# Editing a minibinder against a DUF4878 domain protein

The binder covered a mixed surface on its target, a DUF4878 domain-containing protein from the Bacteroidota/Chlorobiota group. The site took in a helix bearing hydrophobic and charged side chains, several strands, and the loops beside them.

Target sequence: MKYMFLLLLLIAGCELIRIGPNSSGVIILSRETSIGSVYLFKAELDSNNSHAAVQILAKSDGTKYLARERYEMQSEMERLGRILANRTISLYRTDTLQNDSHRIILEFDYLKTYIFTTKKIDNQWYIVDIQNDKQ

Starting binder sequence: QSHSASSFMDMFREQLPEDEREQARDNAEDGAEAYERRRQRRKRAHEERERRGGTDGDWQRPDQ

The predicted pose of the binder on its target:
Amino acid sequence: MKYMFLLLLLIAGCELIRIGPNSSGVIILSRETSIGSVYLFKAELDSNNSHAAVQILAKSDGTKYLARERYEMQSEMERLGRILANRTISLYRTDTLQNDSHRIILEFDYLKTYIFTTKKIDNQWYIVDIQNDKQ
Amino acid sequence: QSHSASSFMDMFREQLPEDEREQARDNAEDGAEAYERRRQRRKRAHEERERRGGTDGDWQRPDQ
Repeated sequence: MKYMFLLLLLIAGCELIRIGPNSSGVIILSRETSIGSVYLFKAELDSNNSHAAVQILAKSDGTKYLARERYEMQSEMERLGRILANRTISLYRTDTLQNDSHRIILEFDYLKTYIFTTKKIDNQWYIVDIQNDKQ
Repeated sequence: QSHSASSFMDMFREQLPEDEREQARDNAEDGAEAYERRRQRRKRAHEERERRGGTDGDWQRPDQ
């Protein structure tokens, strides 16, 4: 019966080895978190993927855009991508507004701050507002 | 009050032209040097605050 202790120790040790994709504090580009959705949005803009970037947007009242509305927004996403794609995120901060609403504050190149308001809709995080901070 | 809760299109109409002009100035040959000097100064200031153990709320670096 001593094998039960050894087996339990091996399982506990394997937990450290199986540190999965959520380890390390690297921000995961995923719609499951607010910061991940904003980082994914920036990454899609950097890749000139305006169609994918628009999918991350929703209206401020928490409703989704119609497909036609998303199509009409793609050129505006291309403009935003040109503005942001030359800048690297230097600092970030997450403020909780409500259980399903976060404010994500990104500083680009230590100089320019953008504030993303996010909401969780149908178990995914969407960006519902973007404002710059001229200070 | 409803302006801050409005759709993403309001941001495009009000903010993008100014941000485009700012980007154009910063990317211009003469503007790029000034931009880089400002960026490096701000970066050094931030690094100095970190070295002294300063914590300004919950700001974090997206390090590697």

The 64-residue binder met this surface with two helices and a C-terminal loop. All structures and outcomes here were predicted by a model, and no binding was measured. Each step edited the parent, the best design so far, and its edits were carried forward only if the variant scored above that parent.

## The two helices and their flanks

Step 1 made S4N and E18G in the first helix. Binder Ser4 had no steady contact, and Glu18 only grazed target Lys134. The pair was predicted to be harmless but no improvement. Neither new residue engaged the target, which probably explained the indifference.

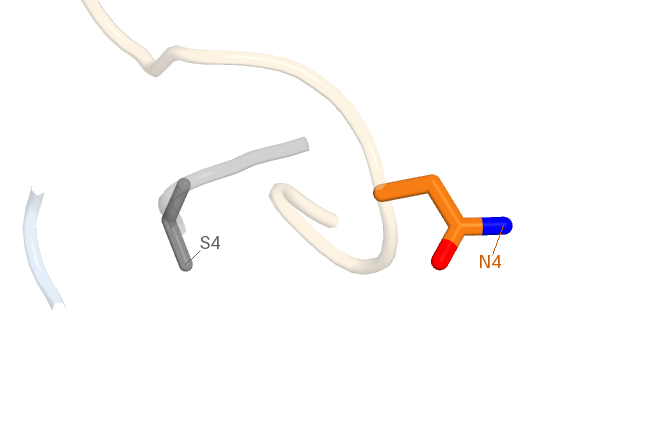
S4N, with the old binder laid onto the new pose, the old side chain gray and the new one orange; target residues, blue in close-ups, are too distant to be drawn here. The close-ups each come from a single predicted structure, whose polar contacts are dashed; some don't hold up in repeat predictions, and the text doesn't count them.

Step 2 combined D26E and R39Y. Binder Asp26 had formed a salt bridge with target Arg87, and Arg39 had rested against target Asp109. By the model, the variant was far less likely to bind, and it could not be placed reliably. Losing a positive charge beside Asp109 may have contributed, though the edits were not separated.

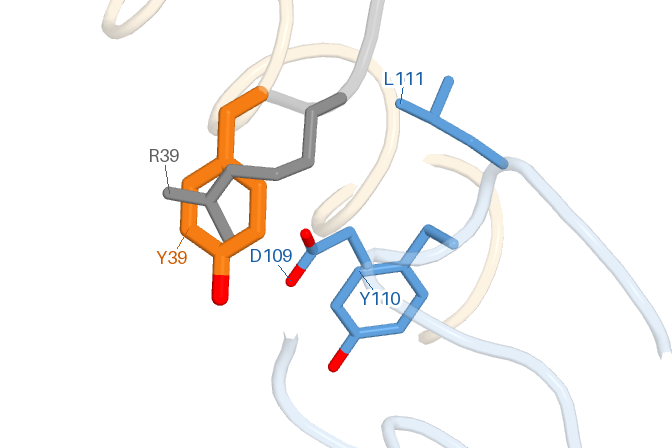
R39Y beside target Asp109, Tyr110 and Leu111.

Step 3 tried L16E and D19N together with D26E and R39Y. Binder Leu16 had touched target Arg79 and Leu80, while Asp19 had met target Ile83, Lys112, Tyr114, Asn132 and Lys134. The set was expected to reduce affinity sharply. No dependable complex emerged, and a carboxylate against hydrophobic Leu80 was one plausible liability.

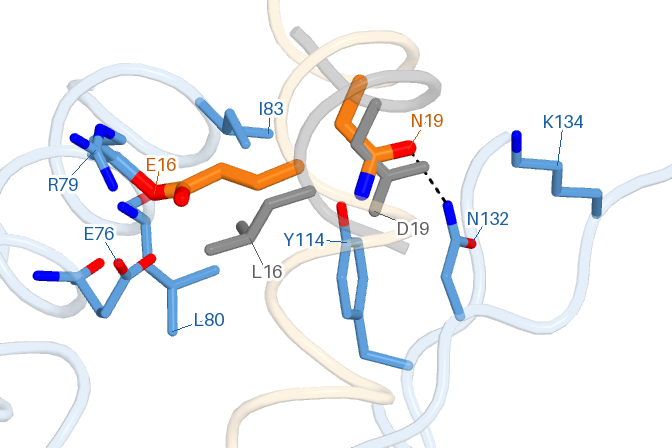
D19N and L16E near target Arg79, Leu80, Ile83, Tyr114 and Asn132.

## The C-terminal loop and neighbouring contacts

Step 4 made L16F, E20Q, R39K and P62K. Binder Leu16 and Glu20 had faced the target helix, the latter pairing with its Arg79. Arg39 had touched target Asp109, and Pro62 had nestled among target Tyr39, Ile89, Ser90 and Tyr92. The variant scored level with the parent. Phe16 covered target Leu80 and Ile83, Gln20 lost the salt bridge, Lys39 gained one with Asp109, and Lys62 made a backbone hydrogen bond to Ser90. Gains and losses may have cancelled.

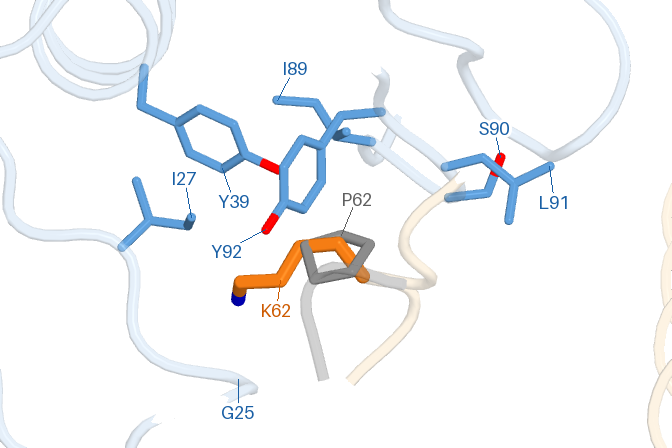
P62K among target Tyr39, Ile89, Ser90 and Tyr92.

Step 5 paired H3F with Q60H. Binder His3 had no lasting contact, whereas Gln60 had lain against target Tyr92 and hydrogen-bonded to it. The edits were predicted to be helpful, and the variant became the parent. Phe3 stayed free, and His60 kept the packing and the backbone bond but not the side-chain bond. Binder Asp26 switched to target Lys112, and binder Asn27 bonded to target Arg87. The contacts at the edited sites did not explain the gain.

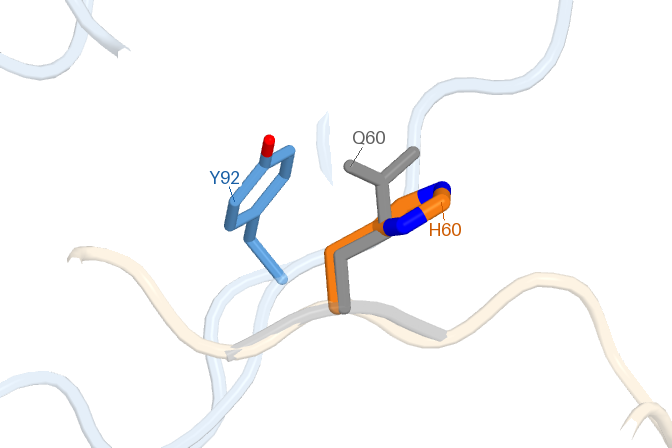
Q60H against target Tyr92.

## The first helix and the hydrophobic patch

Step 6 introduced F12L, Q23T, D26E and D58A. Binder Phe12 had pressed on target Glu76, Met77, Leu80 and Ile130. Gln23 had touched target Ile83, Asp26 had paired with target Lys112, and Asp58 had brushed target Tyr92 and Arg93. This variant was predicted to bind more tightly and replaced the parent.

Leu12 made only light contact, while binder Leu16 settled onto Leu80 and Ile83. Thr23 kept Ile83, Ala58 leaned on Arg93, and Glu26 bridged target Arg87 as well as Lys112. Glutamate's longer reach may have helped, although no edit was isolated. Its acceptance here cast suspicion on R39Y in step 2.

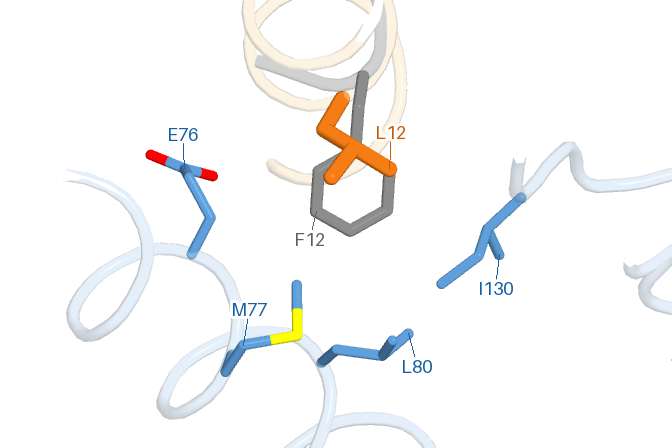
F12L facing target Glu76, Met77, Leu80 and Ile130.

Step 7 made L12I, E26Q, K43S and A58M. Binder Leu12 had skimmed target Glu76, Met77 and Ile130, and Glu26 had bridged target Arg87 and Lys112. Lys43 and Ala58 had touched target Tyr110 and Arg93, respectively. The variant scored far below the parent, with no trustworthy binding mode. Removing the charge at binder position 26 was one possible cause.

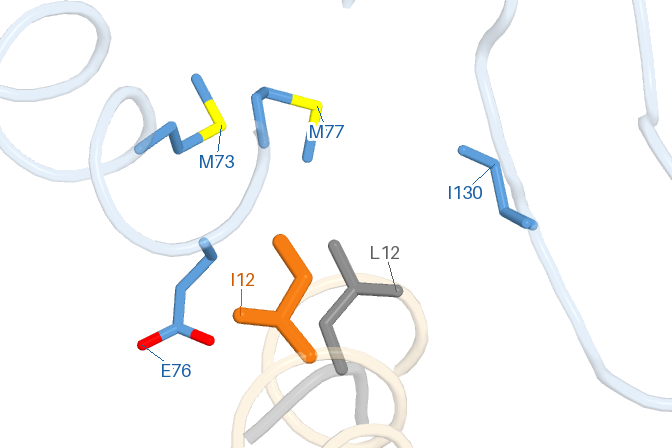
L12I near target Met73, Glu76, Met77 and Ile130.

Step 8 combined M11F, L12V, P17I and Y35F. Besides the lightly engaged Leu12, binder Met11 had touched target Gln131, and Pro17 target Arg79. Tyr35 had hydrogen-bonded to target Asp109 while lying among target Arg87, Leu111 and Lys112. A large loss of affinity was predicted. The binder shifted, with Phe11 and Val12 both reaching target Leu80, while Ile17 and Phe35 came away and binder Asp19 lost its hydrogen bonds. The new packing apparently did not repay those losses.

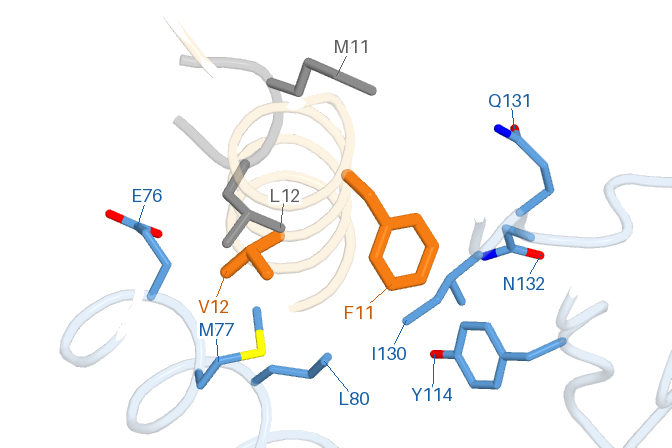
M11F and L12V near target Glu76, Leu80, Tyr114 and Ile130, with the old binder laid onto the new pose.

Step 9 made M11R, R13E, R38A and G57P. Binder Met11, Arg13 and Arg38 had touched target Gln131, Glu76 and Leu111, respectively, and Gly57 had no steady partner. The set was expected to enhance affinity and was carried forward. Arg11 formed a salt bridge with target Asp129, Ala38 still met Leu111, and Pro57 stayed free. The new bridge, or a loop stiffened by proline, may have outweighed the repulsion between Glu13 and target Glu76.

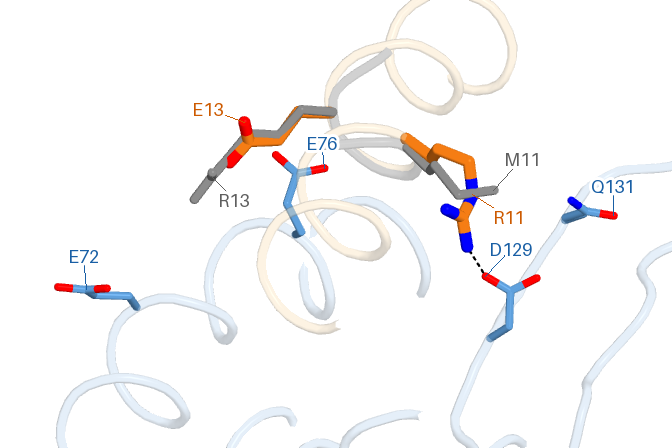
M11R and R13E with target Glu72, Glu76, Asp129 and Gln131.

## The target's strands and the Tyr110 loop

Step 10 paired A5T with H60M. Binder Ala5 had touched target Tyr65, and His60 had lain along target Tyr92, bonded backbone to backbone. The pair was predicted to be very harmful, leaving the binder's position uncertain. Crowding at Tyr65 or poorer packing at Tyr92 was conceivable, but the two could not be distinguished.

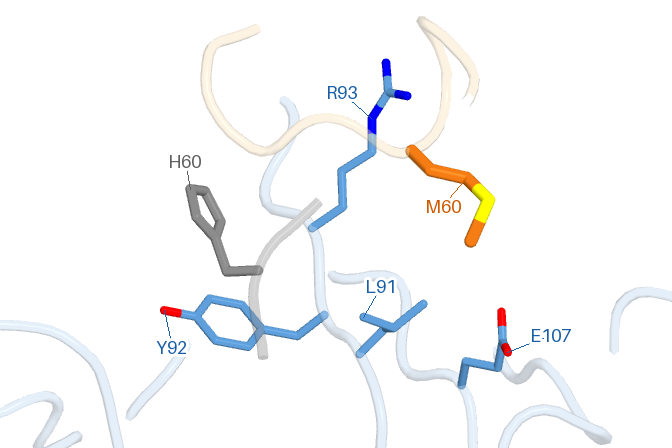
H60M near target Leu91, Tyr92, Arg93 and Glu107, with the variant laid onto the earlier design's pose.

Step 11 introduced F8W, E20Y, Y35D and D63N. Binder Phe8 had covered target Val128, Asp129 and Ile130, and Glu20 had paired with target Arg79 and Arg82. Tyr35 had bonded to target Asp109, and Asp63 had grazed target Gly25. Binding became much less likely, by the model, which settled on no clear arrangement. Plausible costs included the loss of Glu20's charge and an acid placed beside Asp109.

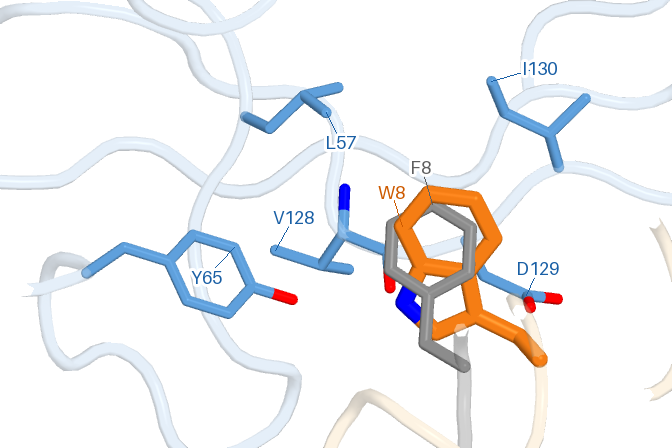
F8W among target Leu57, Tyr65, Val128, Asp129 and Ile130.

Step 12 made P17V and H46Q. Binder Pro17 had touched target Arg79, and His46 had rested on target Leu91 and Tyr110. The variant was predicted to bind far more weakly and had no well-defined placement. A flexible glutamine may have been a poor substitute for the flat histidine ring, though replacing the proline could also have reshaped the first helix.

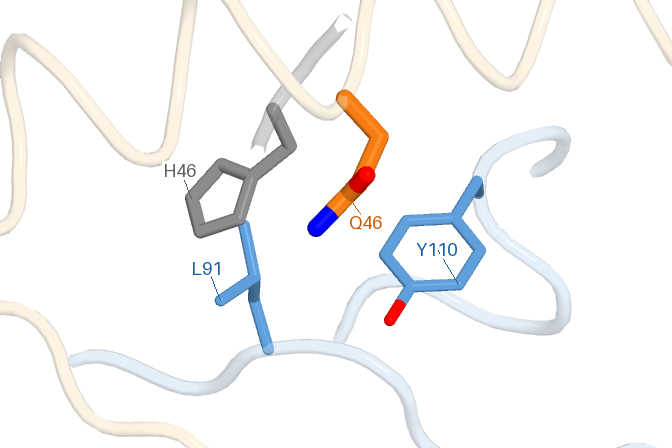
H46Q beside target Leu91 and Tyr110.

Step 13 tried S2N, at a binder position without steady contact, alongside H46Q at the target's Leu91 and Tyr110. It scored far below the parent. Again no reliable complex formed, which pointed toward the shared H46Q edit.

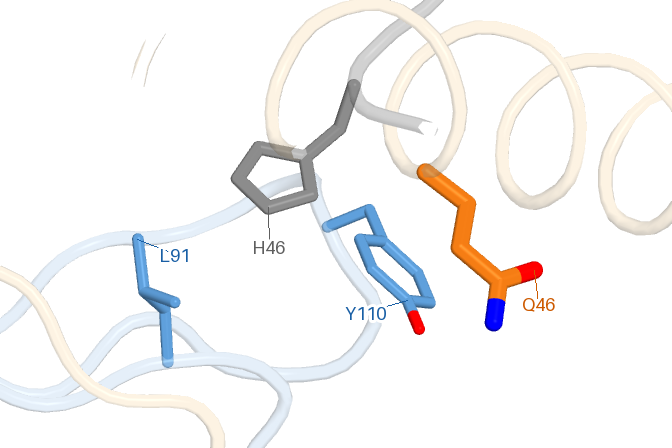
H46Q with target Leu91 and Tyr110.

## The charged middle of the interface and its surroundings

Step 14 combined D19F, E26M, Y35N and A58N. Binder Asp19 had hydrogen-bonded to target Tyr114 and Asn132, and Glu26 had bridged target Arg87 and Lys112. Tyr35 had bonded to target Arg87 and Asp109, and Ala58 had touched target Arg93. These edits were expected to reduce affinity greatly. Phe19, Met26 and Asn35 still touched the target but made none of those polar bonds, while Asn58 bonded to the backbone of target Thr94. Packing alone seemed unable to replace the polar network.

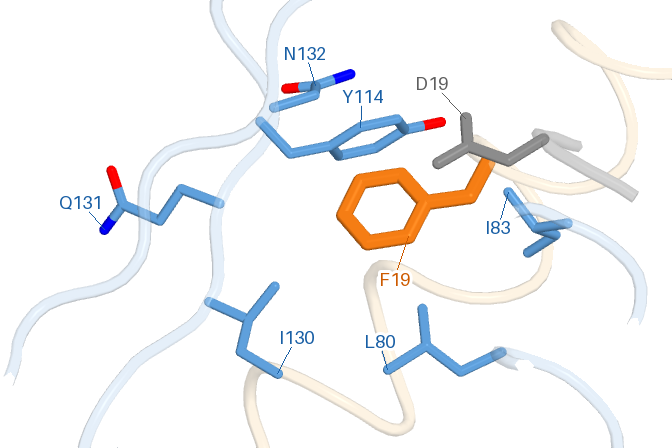
D19F near target Ile83, Tyr114, Gln131 and Asn132.

Step 15 made E20R, E26D, A38M and R39Q. Binder Glu20 had paired with target Arg79 and Arg82, and Glu26 with target Arg87 and Lys112. Ala38 and Arg39 had touched target Leu111 and Asp109. The prediction was of severe harm, with no credible docking. An arginine facing the target's arginines was a likely source of repulsion, although the other edits may have contributed.

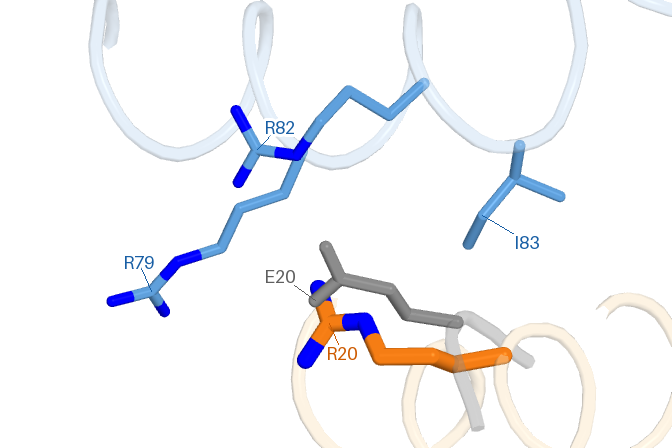
E20R facing target Arg79, Arg82 and Ile83.

Step 16 joined E33A to H46Q in the second helix. Binder Glu33 had no regular target partner, while His46 had lain on target Leu91 and Tyr110. By the model, this variant was far less likely to bind. Its placement was unresolved, and the lost histidine was the likelier reason.

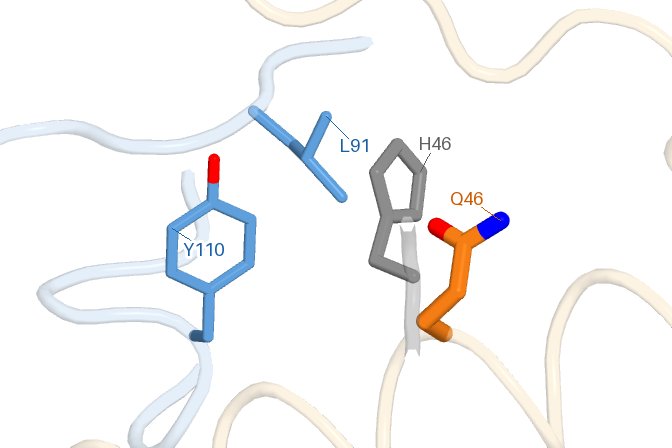
H46Q near target Leu91 and Tyr110, with the variant laid onto the earlier design's pose.

Step 17 made S7T and H46Q, changing the unengaged binder Ser7 and the same histidine. Much weaker binding was predicted, without a settled complex. H46Q was never tried alone, but the same result with four different companions strongly suggested that His46 mattered.

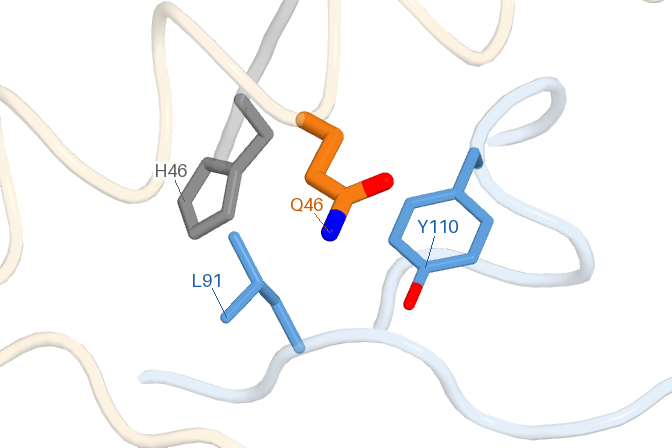
H46Q against target Leu91 and Tyr110.

## Along the length of the first helix

Step 18 introduced A5F, F8L, E20Y and E26K. Binder Ala5 had touched target Tyr65, Phe8 had covered target Val128 to Ile130, and both glutamates had held salt bridges. The design scored far below the parent. Phe5 spread over target Leu57, Tyr65 and Met73, but Leu8 kept only Ile130, Tyr20 merely leaned on target Arg82, and Lys26 disengaged. The lost charge pairing and thinner packing at position 8 probably outweighed the added contact.

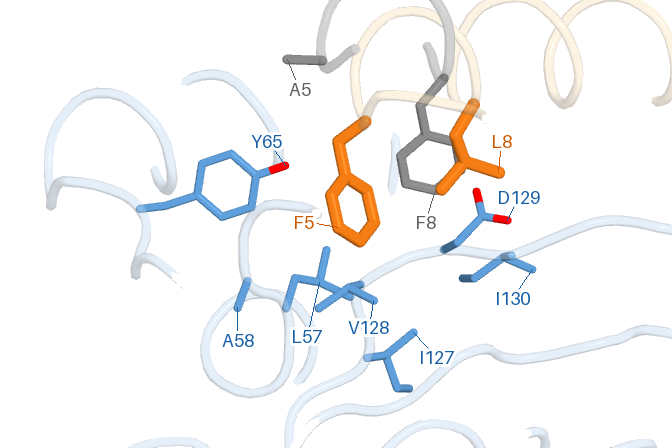
A5F and F8L near target Leu57, Tyr65, Val128 and Ile130, with the old binder laid onto the new pose.

Step 19 made L16E, D19M, A38F and D56Y. Binder Leu16 had sat on target Arg79, Leu80 and Ile83, and Asp19 had bonded to target Tyr114 and Asn132. Ala38 had touched target Leu111, and Asp56 had paired with target Arg93. The edits were predicted to be strongly harmful, and the model could not position the binder with confidence. As in step 3, charge on the hydrophobic patch and the loss of Asp19 were plausible causes.

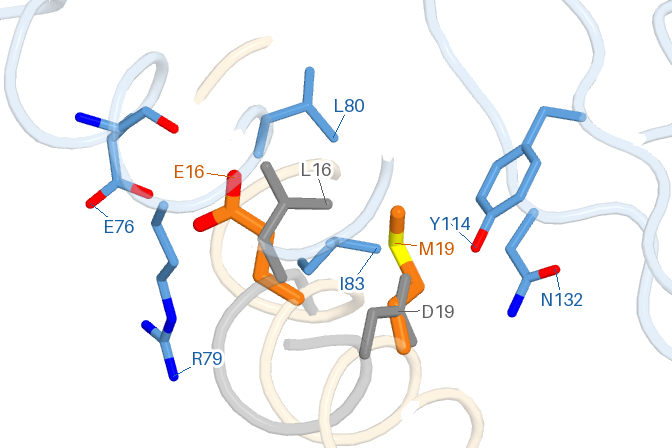
D19M and L16E near target Arg79, Leu80, Ile83, Tyr114 and Asn132.

## The whole interface

The best design came from step 9 and scored far above the start, with a confidently predicted interface. It carried H3F, M11R, F12L, R13E, Q23T, D26E, R38A, G57P, D58A and Q60H.

Final binder sequence: QSFSASSFMDRLEEQLPEDERETARENAEDGAEAYERARQRRKRAHEERERRGGTDPAWHRPDQ

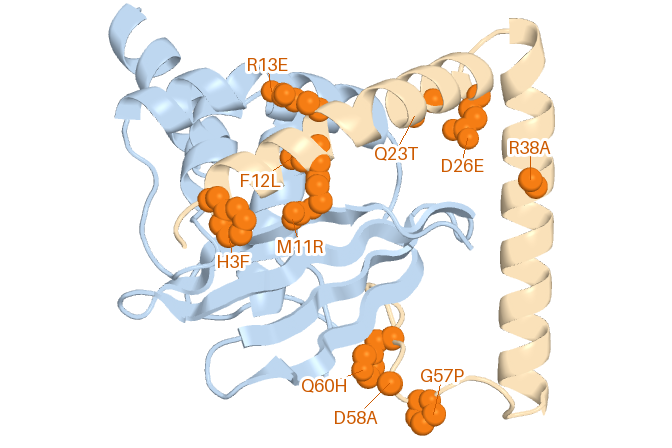
The final complex, with the target pale blue, the binder pale orange and the side chains that differ from the start as orange spheres.

Because edits came in groups, the preferences at single positions remained inferences. On the first helix, the predictions favored hydrophobic side chains at binder positions 8 and 16, with Phe8 on target Val128 to Ile130 and Leu16 on target Leu80 and Ile83. They also favored complementary charge: Glu20 facing target Arg79 and Arg82, Glu26 between target Arg87 and Lys112, and Arg11 beside target Asp129. Asp19 supplied hydrogen bonds to target Tyr114 and Asn132.

Further along the binder, the favored design used rings: Tyr35 bonded to target Arg87 and Asp109, His46 lay on target Leu91 and Tyr110, and His60 ran along target Tyr92. Binder Trp59 packed broadly on the target's strands but was never edited. The predictions went against variants with glutamine at binder position 46, an acid at 16 or 35, a positive charge at 20 or 26, or hydrophobic replacements for the polar contacts at 19, 26 and 35.